User: The target is PTS ascorbate transporter subunit IIB: MKITVVCGNGLGTSLMMEMSIKSILKDLSVSADVDHVDLGSAKGTPSDIYVGTKDIAEQLAAQSVAGKIVALENMIDKKAMRERLSVVLTELGAL
The starting design is a 65-residue minibinder: SFNVERFMRRKLSEKQREEAKEIIIDFLEDHGVSVSPSLSLAEVLRIFHRNEPDEFRRLVREMLQ

Computed backbone of the complex, before any changes:
Amino acid sequence: MKITVVCGNGLGTSLMMEMSIKSILKDLSVSADVDHVDLGSAKGTPSDIYVGTKDIAEQLAAQSVAGKIVALENMIDKKAMRERLSVVLTELGAL
Amino acid sequence: SFNVERFMRRKLSEKQREEAKEIIIDFLEDHGVSVSPSLSLAEVLRIFHRNEPDEFRRLVREMLQ
């Protein structure tokens, strides 16, 4: 399973989001590769899940990426990320 | 580490800074570095810099560019 954090403008915190996702996956006992790309590279980077802010998520949807899209209001919100990531992981059969 | 802490104080709410601290502590613990949650964000960032310098440099690059 591959999860890709898609970077945009703002706080520049793709590392923080990656670290948060890795912590959540450990808590849920889910194995996945977590990486990051900028928005311009997202379509060329196949992933099961794409994670980003709401604006980034809308742009990913417009690009018709094949993976599930998880949107957050900001990149430093582990509780909201856990809730939304758990829904998508369940849909994919990883939970 | 001072520049990143100053940036976080300017751009993040107190709640966001506390969440960032917890995320960094969790990352450090995954890499075998035990960190007390009672430490300040500045102290946690210094430990991060000392123990995981490559990831710390990425944090600096992402936040200060």
How does it sit?

Advisor: Mainly through helices 2 and 4. In helix 2, Ile23, Ile24 and Phe27 cover the target's Met16 and Met19, while Asp26 and Asp30 pair with target Lys78 and Lys26. In helix 4, Arg58, Leu59, Glu62 and Met63 meet the target from Gly12 to Glu18. Every structure and binding effect here is a computational prediction, not a measurement. Each step alters the best design so far, called the parent.

User: Choose one label for Phe48Ala + Glu62Ser: beneficial, detrimental, or neutral.

Advisor: Strongly detrimental, by prediction. In the parent, Glu62 hydrogen-bonds to the backbone of target Ser14 and Leu15, and Phe48 in helix 3 grazes that leucine. The variant has no reliable placement. Serine may be too short, and alanine may hollow out the binder.

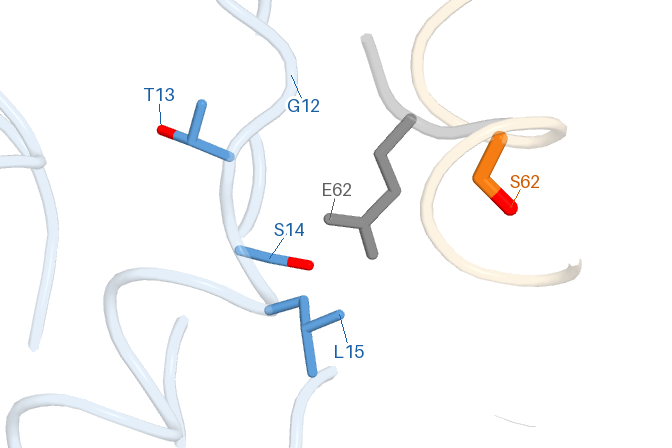
Glu62Ser overlaid on the parent's pose, with the old side chain gray, the new orange, and target Gly12 to Leu15 blue. Only one of the repeated predictions is pictured each time, with dashes for its possible hydrogen bonds; the description keeps to bonds found in a majority of the models.

User: What would you expect Arg58Ser + Glu62Asn to do to binding strength?

Advisor: Probably weaken it greatly. Arg58 forms a salt bridge with target Glu18 and, like Glu62, hydrogen-bonds to target Ser14. Shorter, neutral replacements presumably cannot maintain this network, and no convincing complex emerges.

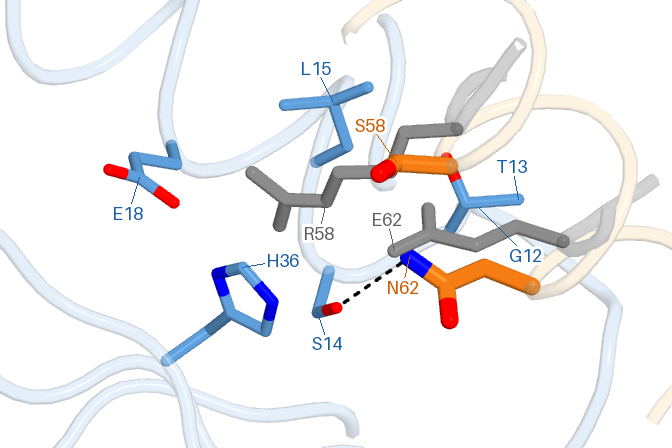
Arg58Ser + Glu62Asn beside target Ser14, Leu15, Glu18 and His36.

User: Does Ile23Asn weaken the interaction?

Advisor: Yes, the predicted interaction weakens sharply. Ile23 rests against target Met16, Met19 and Ser20, whereas the variant's position is uncertain. A polar amide probably suits that greasy patch poorly.

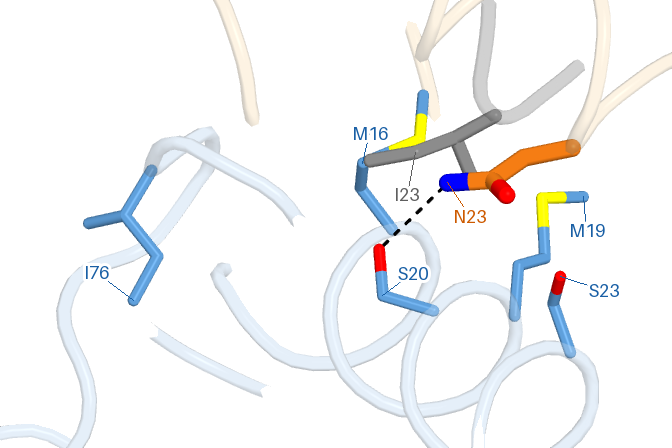
Ile23Asn among target Met16, Met19 and Ser20.

User: Is Glu19Gln + Leu64Met beneficial, detrimental, or neutral?

Advisor: Beneficial in the prediction, so this becomes the parent. Glu19 in helix 2 hydrogen-bonds to the backbone of target Lys78 but lies near the negative target Asp77. Neutral Gln19 instead hydrogen-bonds to target Asn74 and lies against its Ile76 and Asp77. Relieved repulsion is plausible, though the swaps come together. Position 64 in helix 4 makes no lasting target contact either way.

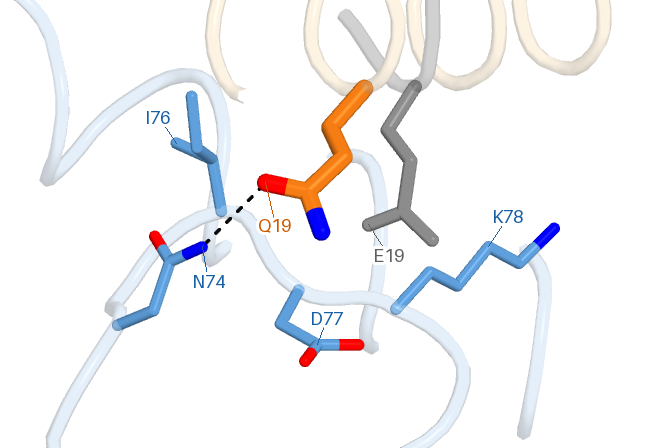
Glu19Gln near target Asn74, Ile76, Asp77 and Lys78.

User: What should Asp30Tyr + Glu62Val do to binding, if anything?

Advisor: Probably weaken it severely. Tyrosine lacks the charge for Asp30's salt bridge to target Lys26, and valine's side chain cannot reproduce Glu62's hydrogen bonds. Either loss could explain why no dependable bound arrangement appears.

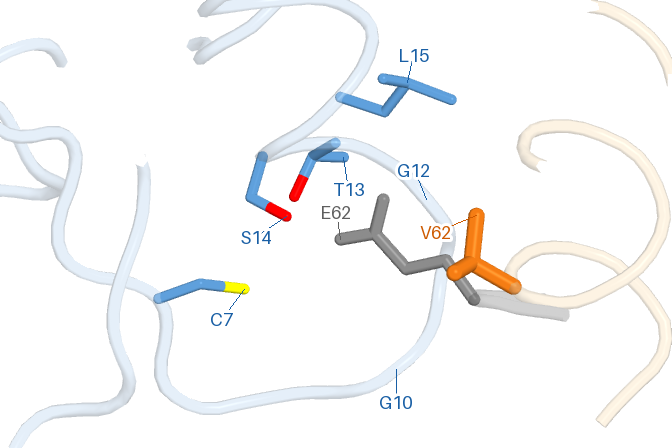
Glu62Val beside target Gly10, Gly12, Ser14 and Leu15.

User: Does Ile23Asp + Glu62Tyr weaken the interaction?

Advisor: Yes, a large loss is predicted. The binder cannot be placed with confidence. Aspartate brings charge where Ile23 meets target Met19 and Ile76, and tyrosine may be too bulky for Glu62's niche by target Gly10 and Gly12.

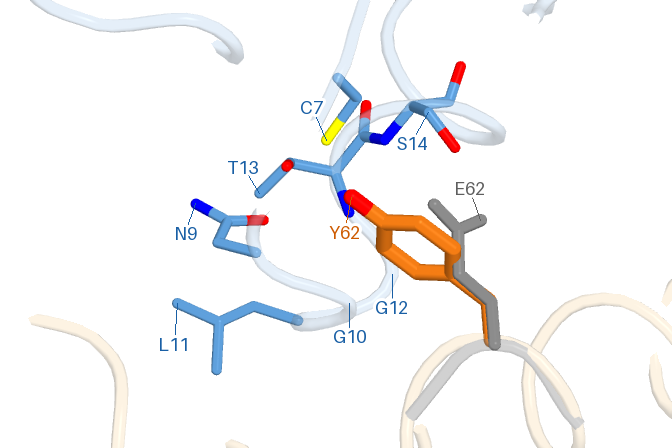
Glu62Tyr overlaid on the parent's pose, near target Gly10, Gly12 and Ser14.

User: Which label fits Phe7Glu + Asp26Ile: beneficial, detrimental, or neutral?

Advisor: Highly detrimental, as computed. In helix 1, Phe7 leans on target Leu11, which Glu7 fails to hold. Ile26 gives up the salt bridge to target Lys78 and only brushes it. Gln19 also loses its bond to target Asn74, so several causes are possible.

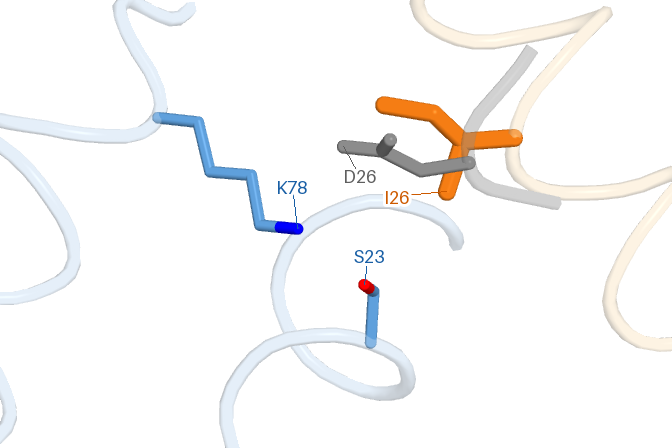
Asp26Ile with target Ser23 and Lys78.

User: What would you expect from Lys11Tyr?

Advisor: Probably stronger binding, and it becomes the parent. Local contacts do not explain the predicted gain: Lys11 in helix 1 skims target Leu11, and Tyr11 has no consistent target contact here. Arg58 regains contacts with target Ser14 and His36, so the effect may be indirect.

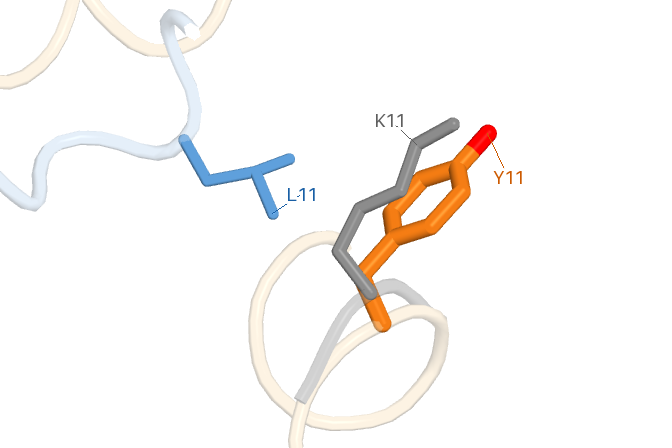
Lys11Tyr near target Leu11.

User: Does Met63Thr weaken the interaction?

Advisor: Yes, drastically in the prediction. Both side chains, at the end of helix 4, only graze the target's Gly10 to Gly12 loop. Leu59 loses touch with target Gly12, but that hardly explains so large a drop.

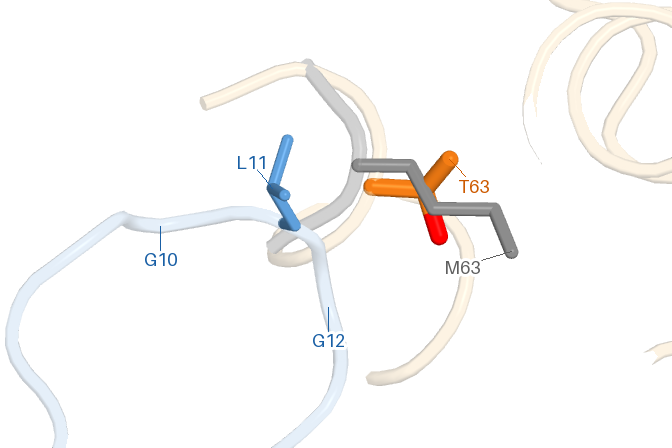
Met63Thr beside target Gly10, Leu11 and Gly12.

User: Label Met63Ile: beneficial, detrimental, or neutral.

Advisor: Detrimental, by prediction. Ile63 settles against target Leu11, yet Leu59 again loses target Gly12. Threonine and isoleucine both branch near the backbone, which may suit this helix less well than flexible methionine.

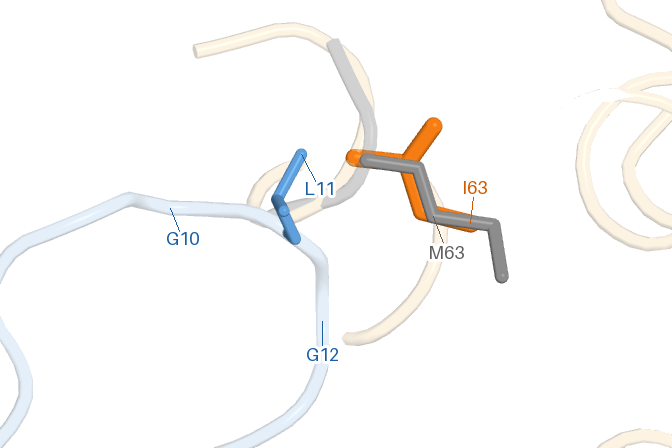
Met63Ile with target Gly10, Leu11 and Gly12.

User: How would you expect Ala20Phe + Ile23Thr to affect binding?

Advisor: It probably weakens it. In helix 2, Ala20 touches target Met16, and Phe20 additionally reaches target Gly12, Thr13 and Ile76. Thr23 keeps the target methionines but loses target Ile76 and Lys78, while Gln19's hydrogen bond and Asp30's salt bridge disappear. The larger ring may shift the helix, or threonine may cover too little.

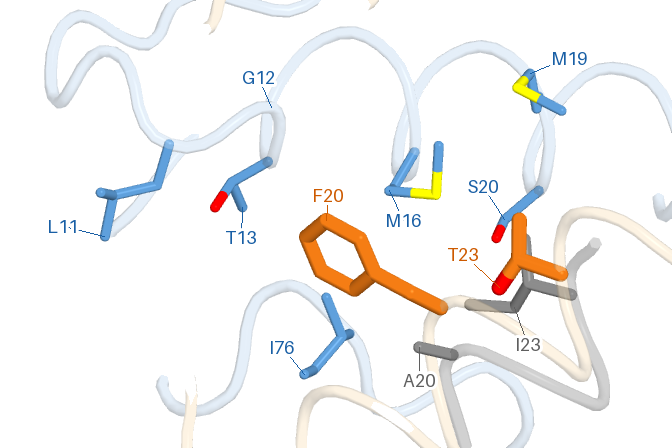
Ala20Phe + Ile23Thr near target Thr13, Met16, Met19 and Ile76.

User: Does Phe7Met weaken the interaction?

Advisor: No, the predicted interaction is essentially unaffected, and the parent stays. Met7 lets go of target Leu11, but the binder's Met63 picks it up, perhaps compensating.

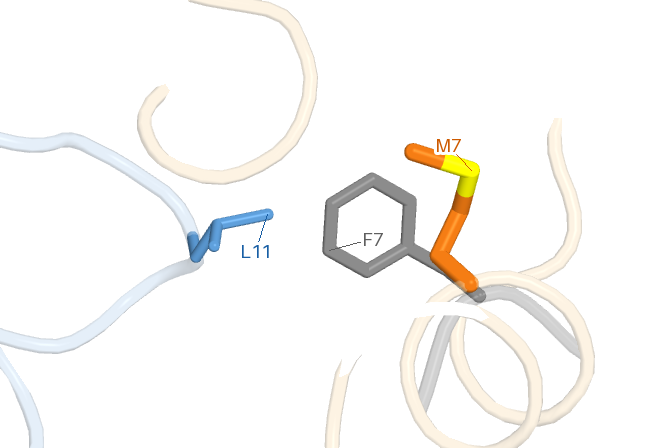
Phe7Met beside target Leu11.

User: Is Glu55Trp + Leu59Ile beneficial, detrimental, or neutral?

Advisor: Neutral as modelled, so neither swap is kept. In helix 4, Glu55 hardly reaches target Leu15, whereas Trp55 spreads over target Leu15, Glu18, Met19 and Lys22. However, Ile59 loses target Gly12, and Arg58 loses contacts with target Ser14 and His36. Gains and losses may cancel.

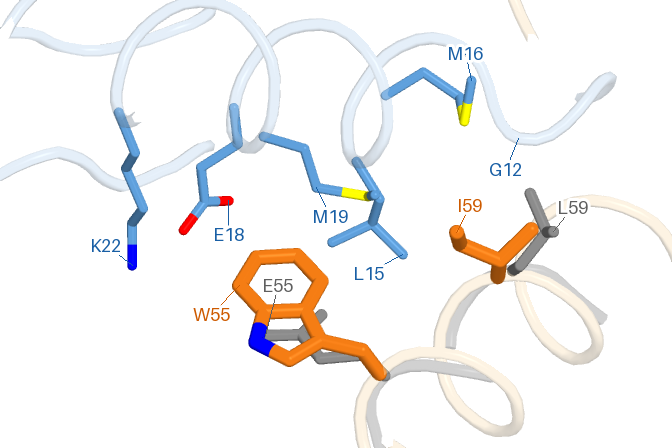
Glu55Trp + Leu59Ile with target Gly12, Leu15, Glu18, Met19 and Lys22.

User: What should Gln19Asp do to binding strength?

Advisor: It is expected to weaken it. Asp19 still touches target Ile76 but loses the hydrogen bond to target Asn74 and returns negative charge beside target Asp77. This supports the idea that a neutral amide fits here better than an acid.

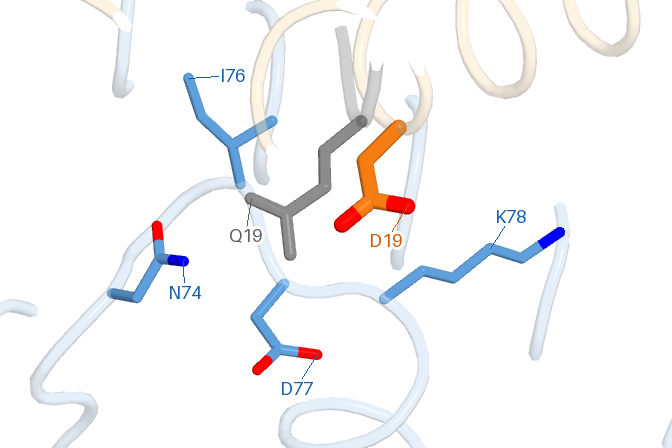
Gln19Asp near target Asn74, Ile76 and Asp77.

User: Does Phe27Trp + Glu55Met weaken the interaction?

Advisor: No, the predicted interaction tightens, making this the parent. Trp27 keeps phenylalanine's contact with target Met19 using a larger ring, and Met55 joins it there, replacing a scarcely engaged glutamate. Asp30 gains hydrogen bonds to target Ser23 and Lys26. Better burial of the target methionine may help, though neither swap can be credited alone.

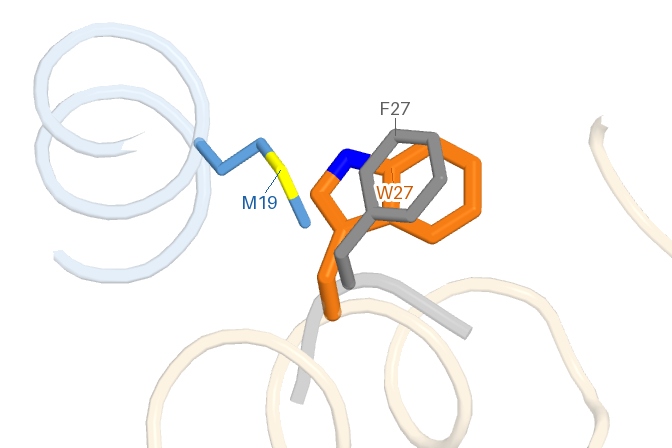
Phe27Trp beside target Met19.

User: Choose for Ser36Asp + Leu59Met: beneficial, detrimental, or neutral.

Advisor: Neutral in the prediction, so the parent stands. Loop position 36 has no persistent target contact with either residue. Met59 retains target Leu15 while losing target Gly12, suggesting some tolerance for other hydrophobic side chains.

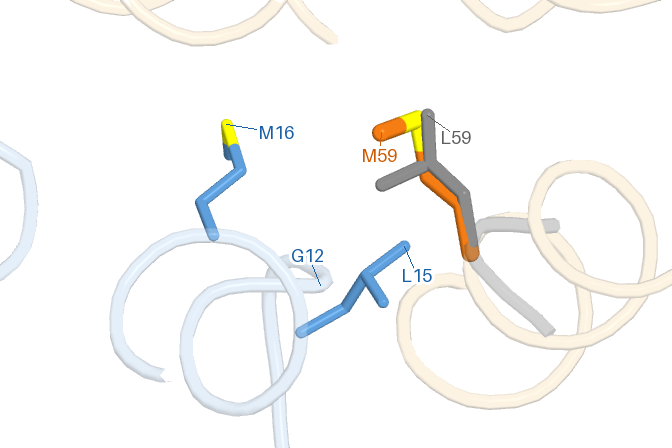
Leu59Met near target Gly12, Leu15 and Met16.

User: What would you expect Phe48Arg to do?

Advisor: Probably weaken binding a great deal. In this parent, Phe48 presses against target Met19, and with arginine no trustworthy complex is found. A charge may disrupt that hydrophobic cluster or the binder's own fold.

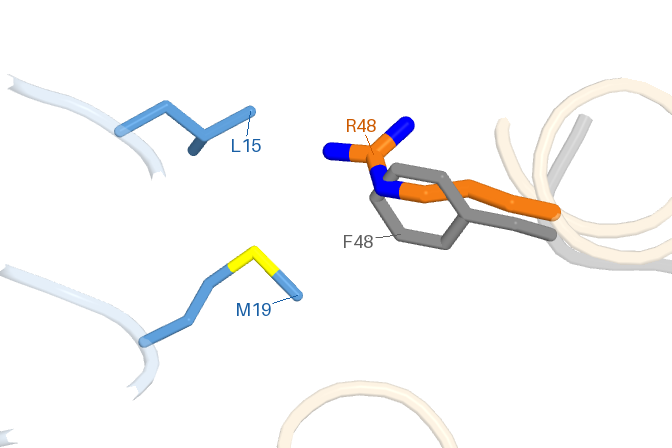
Phe48Arg overlaid on the parent's pose, with target Leu15 and Met19.

User: Does Ile23Tyr weaken the interaction?

Advisor: Yes, the computed loss is large. Tyr23 reaches target Met75 and Met81 and hydrogen-bonds to the backbone of target Ile76, but leaves target Met19. The binder's Gln19 also loses its bond to target Asn74, and Ile24 loses target Met16. The ring may be pushing its neighbors out of place.

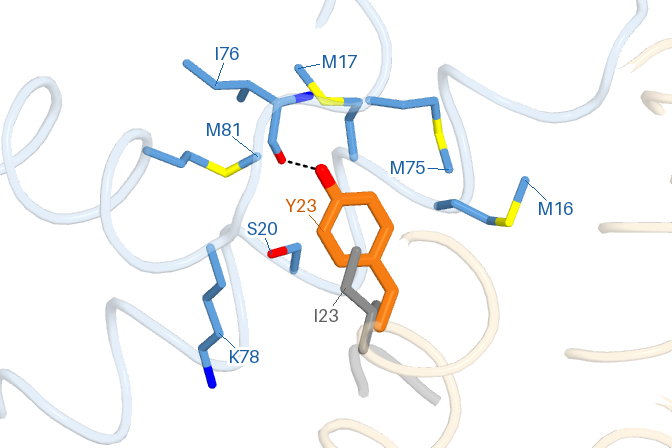
Ile23Tyr among target Met16, Met75, Ile76 and Met81.

User: Is Ile23Asn + Met63Ile beneficial, detrimental, or neutral?

Advisor: Very detrimental, by prediction. Asn23 hydrogen-bonds to target Ser20 and the backbone of target Ile76 but gives up target Met19. Ile63 loses target Leu11 and merely skims target Gly12. Each swap is also unfavorable alone on an earlier parent, and the new hydrogen bonds apparently cannot repay the lost packing.

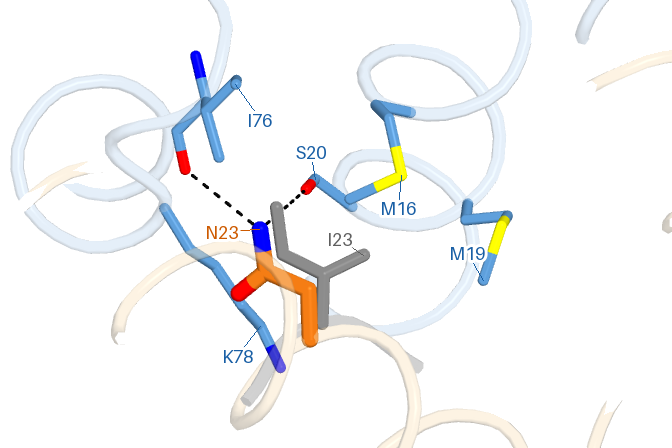
Ile23Asn with target Met16, Met19, Ser20, Ile76 and Lys78.

User: Which design is best overall?

Advisor: The one carrying Lys11Tyr + Glu19Gln + Phe27Trp + Glu55Met + Leu64Met: SFNVERFMRRYLSEKQREQAKEIIIDWLEDHGVSVSPSLSLAEVLRIFHRNEPDMFRRLVREMMQ
It is predicted to bind far better than the start, with a confidently modelled interface in which Tyr11 now joins Phe7 against target Leu11.

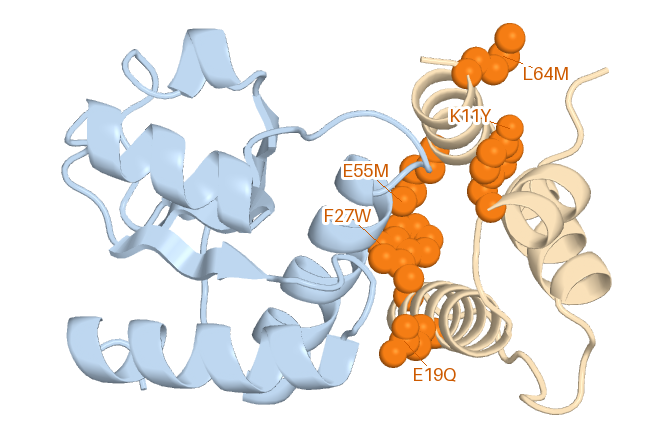
The final complex, with the target pale blue, the binder pale orange and side chains that differ from the start as orange spheres.

User: What does this target want from a binder?

Advisor: The predictions favor hydrophobic cover for the target's Leu15, Met16, Met19 and Ile76. Binder Ile23 is central, with Trp27, Phe48 and Met55 around target Met19 and a nonpolar residue at 59 over target Leu15. Near target Leu11, they favor tyrosine at binder position 11 and methionine at 63, while 7 accepts phenylalanine or methionine.

Around this patch they favor matched polar groups: neutral Gln19 by target Asn74 and Asp77, Asp26 and Asp30 facing the target's lysines, Arg58 opposite target Glu18, and Glu62 on the backbone of target Ser14 and Leu15. Support for those charged binder residues is less direct, since they change only in paired swaps.

The predictions argue against polar or oversized side chains at binder position 23, an acid at 19, arginine at 48, and branching near the backbone at 63.